A helical minibinder against an alanyl-tRNA synthetase

A histidine, placed where a helix gave way to a short glycine-valine-proline loop, marked one edge of the site on alanyl-tRNA synthetase from Moabitevirus. Beyond the loop ran a largely nonpolar helix ending in an asparagine and a lysine. All structures and binding outcomes described here were computed, and none was measured.

Target sequence, possibly a single domain of the enzyme: MYSELSRRNEDVIESKMSEPRQKRMEVVGYKMEVTSMYSGNQVFPGDRLFELKATHGVPLEISVAAILNKGKVIDWGQFIEQARRNKFWDFQILDMITNAVQDAGTDPDYIAGVVERTKFYMLKNPLLNKSK

Starting binder, 77 residues: QEEEESEFSTEQIRAVKALIALFAELEGVDEDEVESKLAASGIDPETLYRLLAEKLKNRKLDSVEEVLSAFLKVIKQ

The two are predicted to dock like this:
Amino acid sequence: MYSELSRRNEDVIESKMSEPRQKRMEVVGYKMEVTSMYSGNQVFPGDRLFELKATHGVPLEISVAAILNKGKVIDWGQFIEQARRNKFWDFQILDMITNAVQDAGTDPDYIAGVVERTKFYMLKNPLLNKSK
Amino acid sequence: QEEEESEFSTEQIRAVKALIALFAELEGVDEDEVESKLAASGIDPETLYRLLAEKLKNRKLDSVEEVLSAFLKVIKQ
Repeated sequence: MYSELSRRNEDVIESKMSEPRQKRMEVVGYKMEVTSMYSGNQVFPGDRLFELKATHGVPLEISVAAILNKGKVIDWGQFIEQARRNKFWDFQILDMITNAVQDAGTDPDYIAGVVERTKFYMLKNPLLNKSK
Repeated sequence: QEEEESEFSTEQIRAVKALIALFAELEGVDEDEVESKLAASGIDPETLYRLLAEKLKNRKLDSVEEVLSAFLKVIKQ
């Protein structure tokens, strides 16, 4: 059982990311052919979402709830990068995203998927901070 | 903001305008249409700013659902 747990850890991540991550959210946000299949508004820009919060003061959970209620996906990678440019630490960004999707009243699988993808994104794209 | 009546901060007014713009974008309509539908429902822009500013200050989970439902109900009319 526990030896399967270590192998199943990769399978669990894959399972959670493949189906409810809405047909490869990562792919939808960056592939033009999927974007052209939808009316071009299937993916909400994550840097625009950050701007709504940081520049305009719209509570992030309200924007998230409105966007998801319309059936769009959010490019969280763009959100993370924009927040990094604005001097937020990754743990703060993860906390912002986690609280926003929880407070927006989304389903638990979406919440877990977004949190996992945010952590994966940060691991795959670490801050190059050698303390210059 | 109307300088004569500063019951709402510049940030609050900006947030409300940005929220109206977001809903207009999501529904595929002009911001003026969103505002007109709100006014037709008896919600003028200043009343909307006051209502949303109070909800934004409280930052309660139930206020998120209340704000979202109000906009969706008005827009879908």

The binder's first helix laid Leu22 and Leu26 against a hydrophobic patch around the target's Phe44, while its Glu25 and Glu27 formed salt bridges to the target's Arg48 and Lys70. Its third and fourth helices approached the target's Pro59, Ile62, Ala65 and Ala66. Each round was compared with the baseline, the best design up to that point.

The first round put glycine in place of Ala18 and methionine in place of Val67, and predicted affinity was essentially unchanged. Ala18 had rested on the target's His56, which glycine only grazed, and methionine gave up valine's contact with the target's Ile62. The baseline stood.

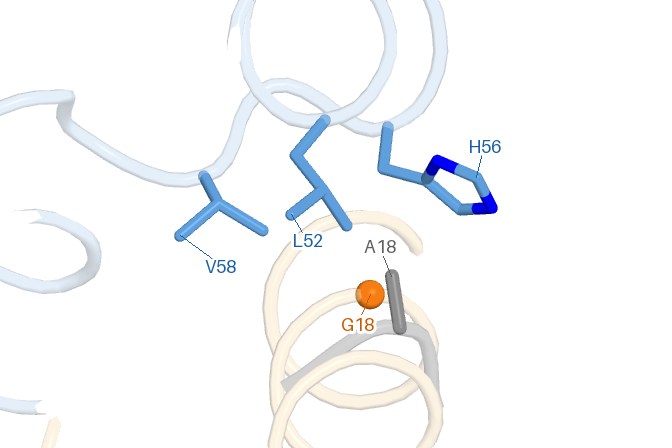
Glycine in place of Ala18 near the target's Leu52, His56 and Val58, with old side chains gray, new ones orange and target residues blue. These views use one predicted model apiece and draw its polar contacts as dashes; some don't hold up in repeat predictions, and the text doesn't count them.

With phenylalanine in place of Leu56 and leucine in place of Val67, the binder came out behind in the prediction. The original residues had touched the target's Pro59 and Ile62, respectively. Larger ones may have crowded that surface, but the variant had no reliable pose to examine.

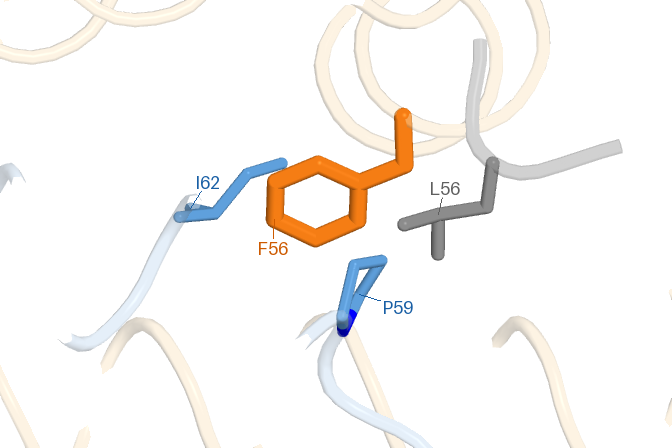
Phenylalanine in place of Leu56, with the target's Pro59 and Ile62.

Glutamine in place of Leu19 was predicted to bind more weakly. Leucine had packed against the target's Ile62, and an amide plausibly made a poor partner for that hydrocarbon, although the variant could not be positioned with confidence.

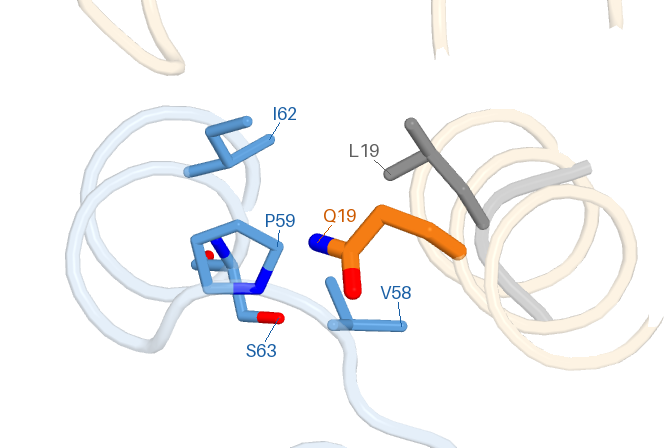
Glutamine in place of Leu19, overlaid on the earlier pose, with the target's Val58, Pro59, Ile62 and Ser63.

Valine in place of Leu68, together with phenylalanine in place of Leu72, was expected to enhance affinity, and the pair entered the baseline. Valine kept leucine's contacts with the target's Ala65 and Ala66 and added Asn69. Where Leu72 had only brushed the target's Asn69, the ring lay against Ala66, Asn69 and Lys70. Broader coverage of this helix probably outweighed a lost contact between the binder's Val67 and the target's Ile62.

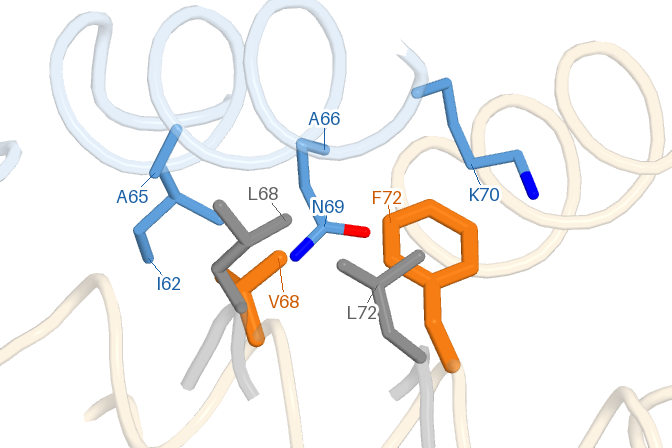
Valine and phenylalanine in place of Leu68 and Leu72, with the old binder overlaid on the new pose beside the target's Ile62, Ala65, Ala66, Asn69 and Lys70.

The next round combined isoleucine in place of Leu19 with glutamate in place of Phe72, and came out far behind in the prediction. Isoleucine retained the target's Ile62 and added Val58, but glutamate left Ala66 and scarcely reached Asn69 or Lys70. No salt bridge replaced the ring's packing, a likely cost, though either mutation could have contributed.

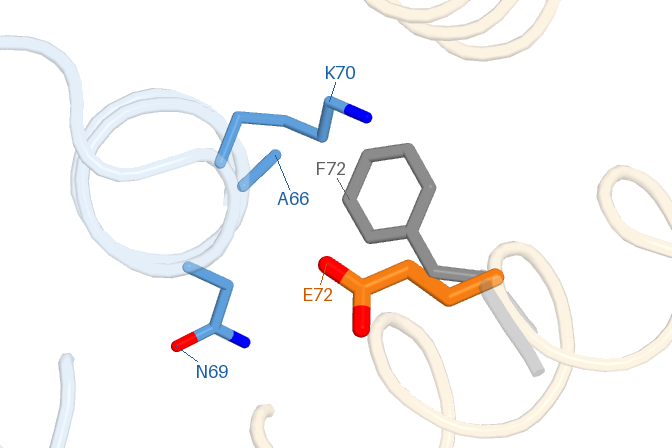
Glutamate in place of Phe72, with the target's Ala66, Asn69 and Lys70.

Isoleucine in place of Ala15 and alanine in place of Leu51 were expected to reduce affinity sharply. Position 15 touched the target's Gly57 before and after, and position 51 had no lasting target contact in either form. The contacts left the result unexplained, though removing a leucine may have loosened the binder's own core.

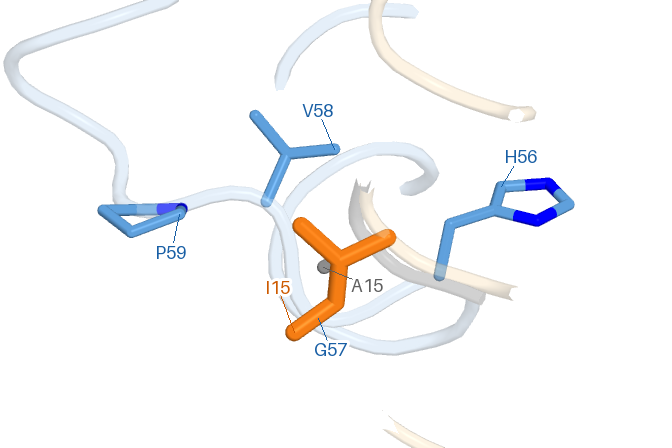
Isoleucine in place of Ala15, with the target's His56, Gly57, Val58 and Pro59.

Tyrosine in place of Glu27 came out behind in the prediction. The ring packed against the target's Lys70, but glutamate had formed a salt bridge with it, and the charge pairing was apparently worth more.

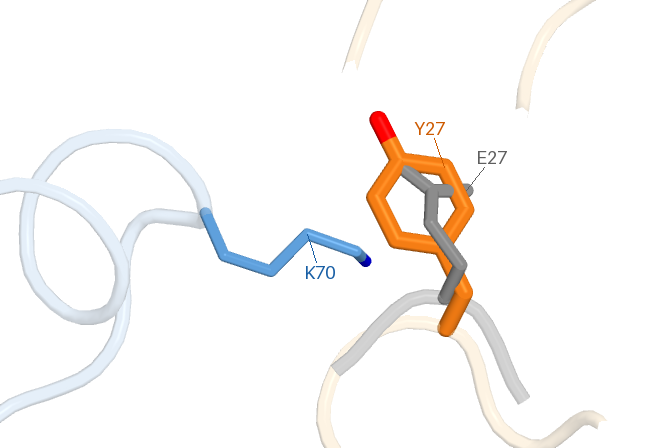
Tyrosine in place of Glu27, with the target's Lys70.

The binder with methionine in place of Ala15 was predicted to bind more tightly and became the baseline. Alanine had reached only the target's Gly57, whereas methionine extended across Val58 and Pro59 as well. A long, flexible, nonpolar chain seemed well suited to following this loop.

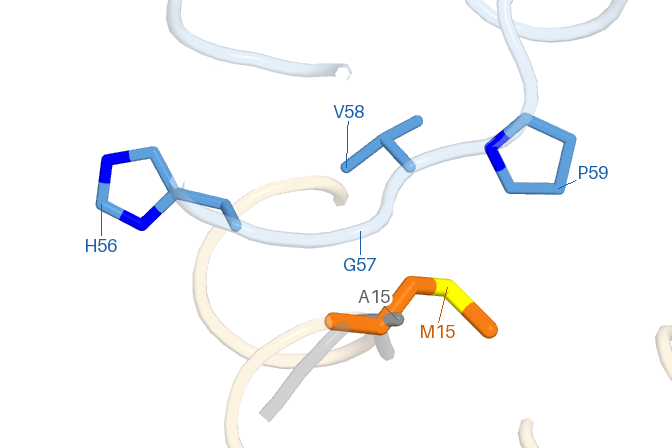
Methionine in place of Ala15, with the target's His56, Gly57, Val58 and Pro59.

Lysine in place of Glu65 and aspartate in place of Ser69 came out ahead in the prediction, and both were carried forward. Position 65 remained at the fringe of the target's Ala104 and Gly105. Aspartate, however, turned serine's glancing contact with the target's Asn69 into a hydrogen bond. That bond may have helped, although the mutations were not separated, and the binder's Arg14 and Leu61 lost their contacts with the target's His56 and Asp103.

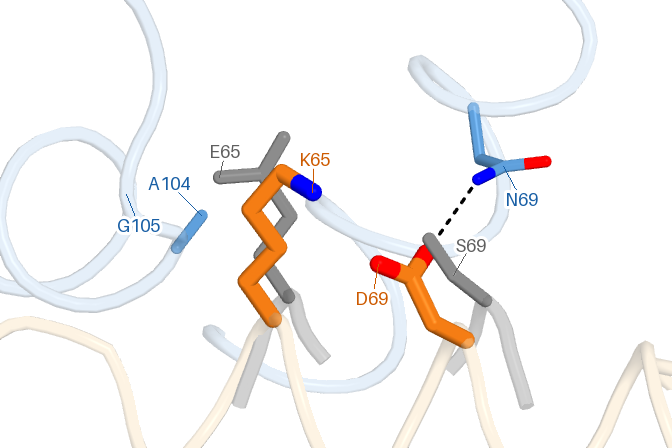
Lysine and aspartate in place of Glu65 and Ser69, with the target's Asn69, Ala104 and Gly105.

Predicted binding was much weaker with isoleucine in place of Leu38 and tyrosine in place of Thr47. Neither position held a steady target contact before or after, yet the binder's Val64 came away from the target's Asp103 and Ala104. The effect was presumably indirect, through the packing of the binder's helices.

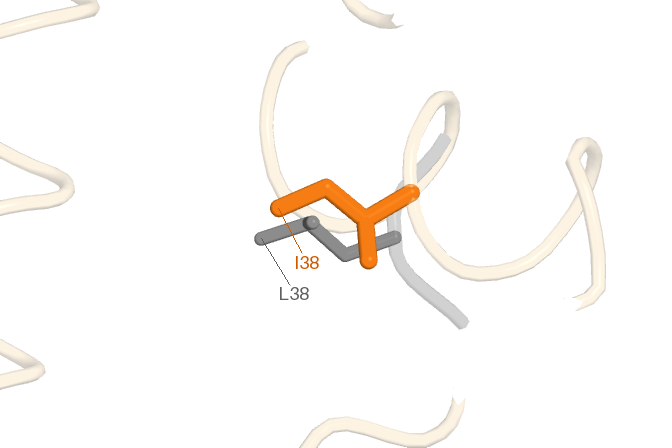
Isoleucine in place of Leu38, with no target residue near enough to show.

Valine in place of Phe23, paired with asparagine in place of Asp69, also fell far behind in the prediction. Valine lost the ring's contact with the target's Ala66, and asparagine lost the hydrogen bond to the target's Asn69. The binder's Leu52 also left the target's Ile62. Which mutation cost more remained unclear.

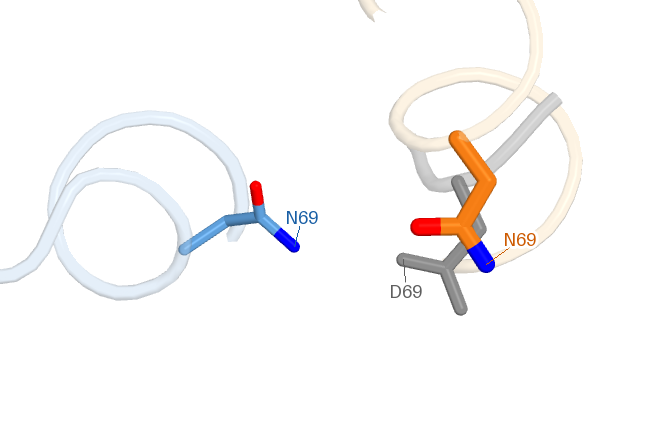
Asparagine in place of the binder's Asp69, with the target's Asn69.

Glutamine in place of Ala18 was expected to reduce affinity greatly. Instead of resting on the target's His56, it touched Gly57 and Val58 and hydrogen-bonded to the Gly57 backbone. The pose shifted, and the binder's Val64 left the target's Asp103 and Ala104, suggesting that the longer side chain could be accommodated only at the expense of the wider interface.

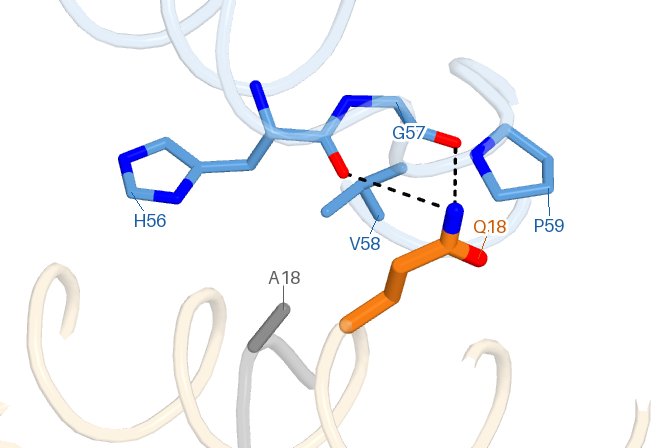
Glutamine in place of Ala18, with the old binder overlaid on the new pose beside the target's His56, Gly57, Val58 and Pro59.

Leucine in place of Phe23 left the prediction about level, and phenylalanine stayed. Leucine only skimmed the target's Ala66, against which the ring had packed, so that contact appeared dispensable, at least when a sizeable hydrophobic residue remained.

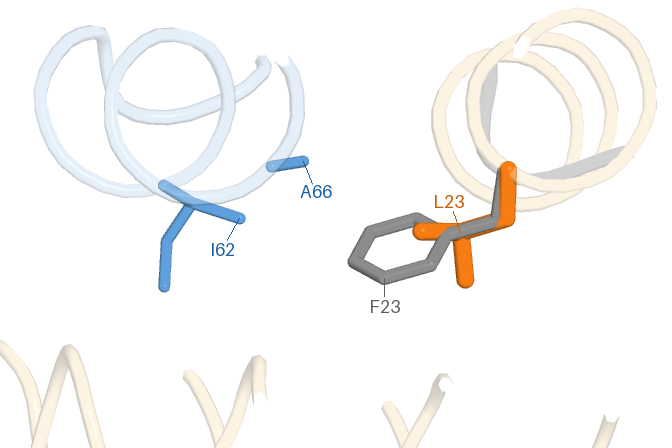
Leucine in place of Phe23, with the target's Ile62 and Ala66.

A variant with tyrosine in place of Leu19 and phenylalanine in place of Leu52 was predicted to bind far more weakly. Leu19 by then only grazed the target's Val58 and Ile62, while tyrosine packed against both and Pro59. The binder's position 52 kept its contact with Ile62, but its Val64 left the target's Asp103 and Ala104. Together, the rings may have been too bulky for this region.

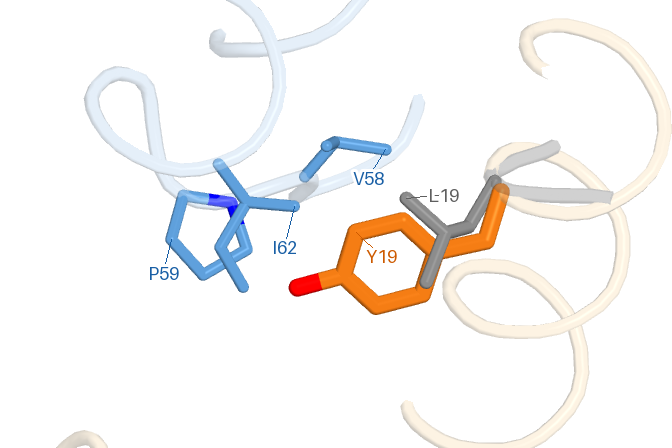
Tyrosine in place of Leu19, with the target's Val58, Pro59 and Ile62.

Glutamate in place of Ile13 and glycine in place of Ala18 came out ahead in the prediction and joined the baseline. Position 13 had no steady target contact either way, and glycine again traded packing on the target's His56 for a light touch. The binder's Arg14 regained His56, and its Met15 formed a backbone-to-backbone hydrogen bond with that histidine while leaving the target's Val58. Glycine may have allowed a closer approach, but it had brought no gain alongside methionine at 67 in the first round, so the credit could not be assigned.

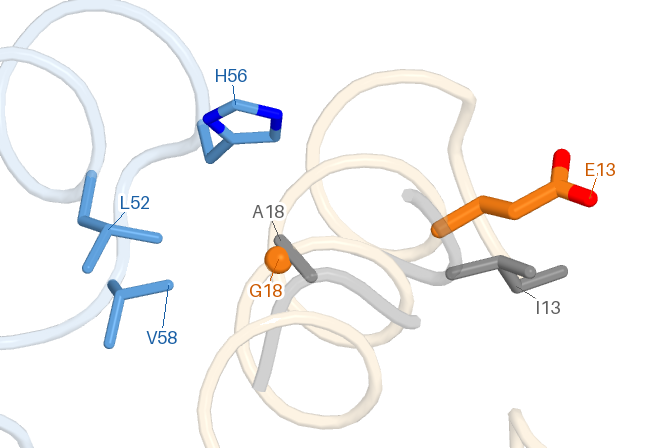
Glutamate and glycine in place of Ile13 and Ala18, with the target's Leu52, His56 and Val58.

Phenylalanine in place of Val34 was expected to reduce affinity severely. Neither side chain engaged the target steadily, yet the binder's Val64 lost the target's Asp103, and its Asp69 lost the hydrogen bond to Asn69. The larger ring may have disturbed the binder's fold.

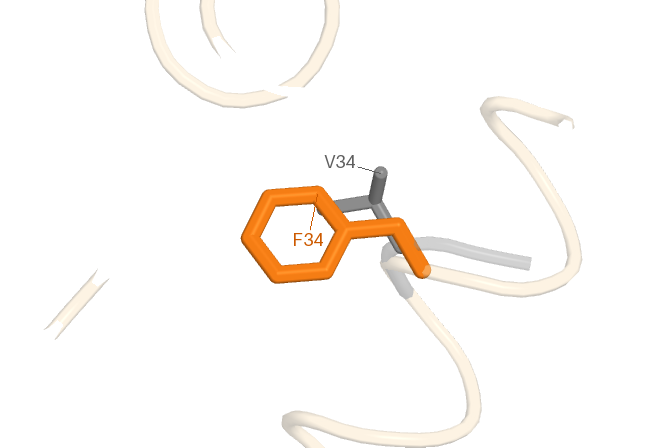
Phenylalanine in place of Val34, with no target residue near enough to show.

The best design overall therefore carried Glu13, Met15, Gly18, Lys65, Val68, Asp69 and Phe72. It came out far ahead of the starting binder in the prediction, with a confidently modelled interface.

Final sequence: QEEEESEFSTEQERMVKGLIALFAELEGVDEDEVESKLAASGIDPETLYRLLAEKLKNRKLDSVKEVVDAFFKVIKQ

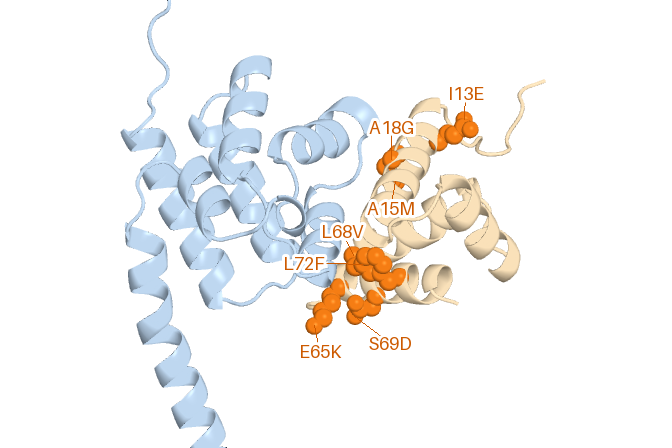
The whole final complex, with the target pale blue, the binder pale orange and the side chains that differ from the start as orange spheres.

The predictions favored a hydrophobic center with matched polar groups around it. The binder's Leu22 and Leu26, never varied, covered the target's Phe44 patch, while its Leu52, Leu56, Val64 and Val67 gathered around the target's Ile62. The best designs offered the target's His56 to Pro59 stretch a flexible methionine at binder position 15 and a very small residue at 18, and covered its Ala65 to Lys70 stretch with valine at 68 and an aromatic ring at 72. At the rim, the binder's Glu25, Glu27 and Asp69 met the target's Arg48, Lys70 and Asn69, and its Arg59 paired with the target's Glu61 and Asp103.

The predictions disfavored glutamine at binder position 18 or 19, loss of the acid at 27, and a bulky ring at 34, away from the interface. Paired mutations cautioned, less directly, against added bulk around the target's Ile62 and against giving up the binder's Phe72 or Asp69.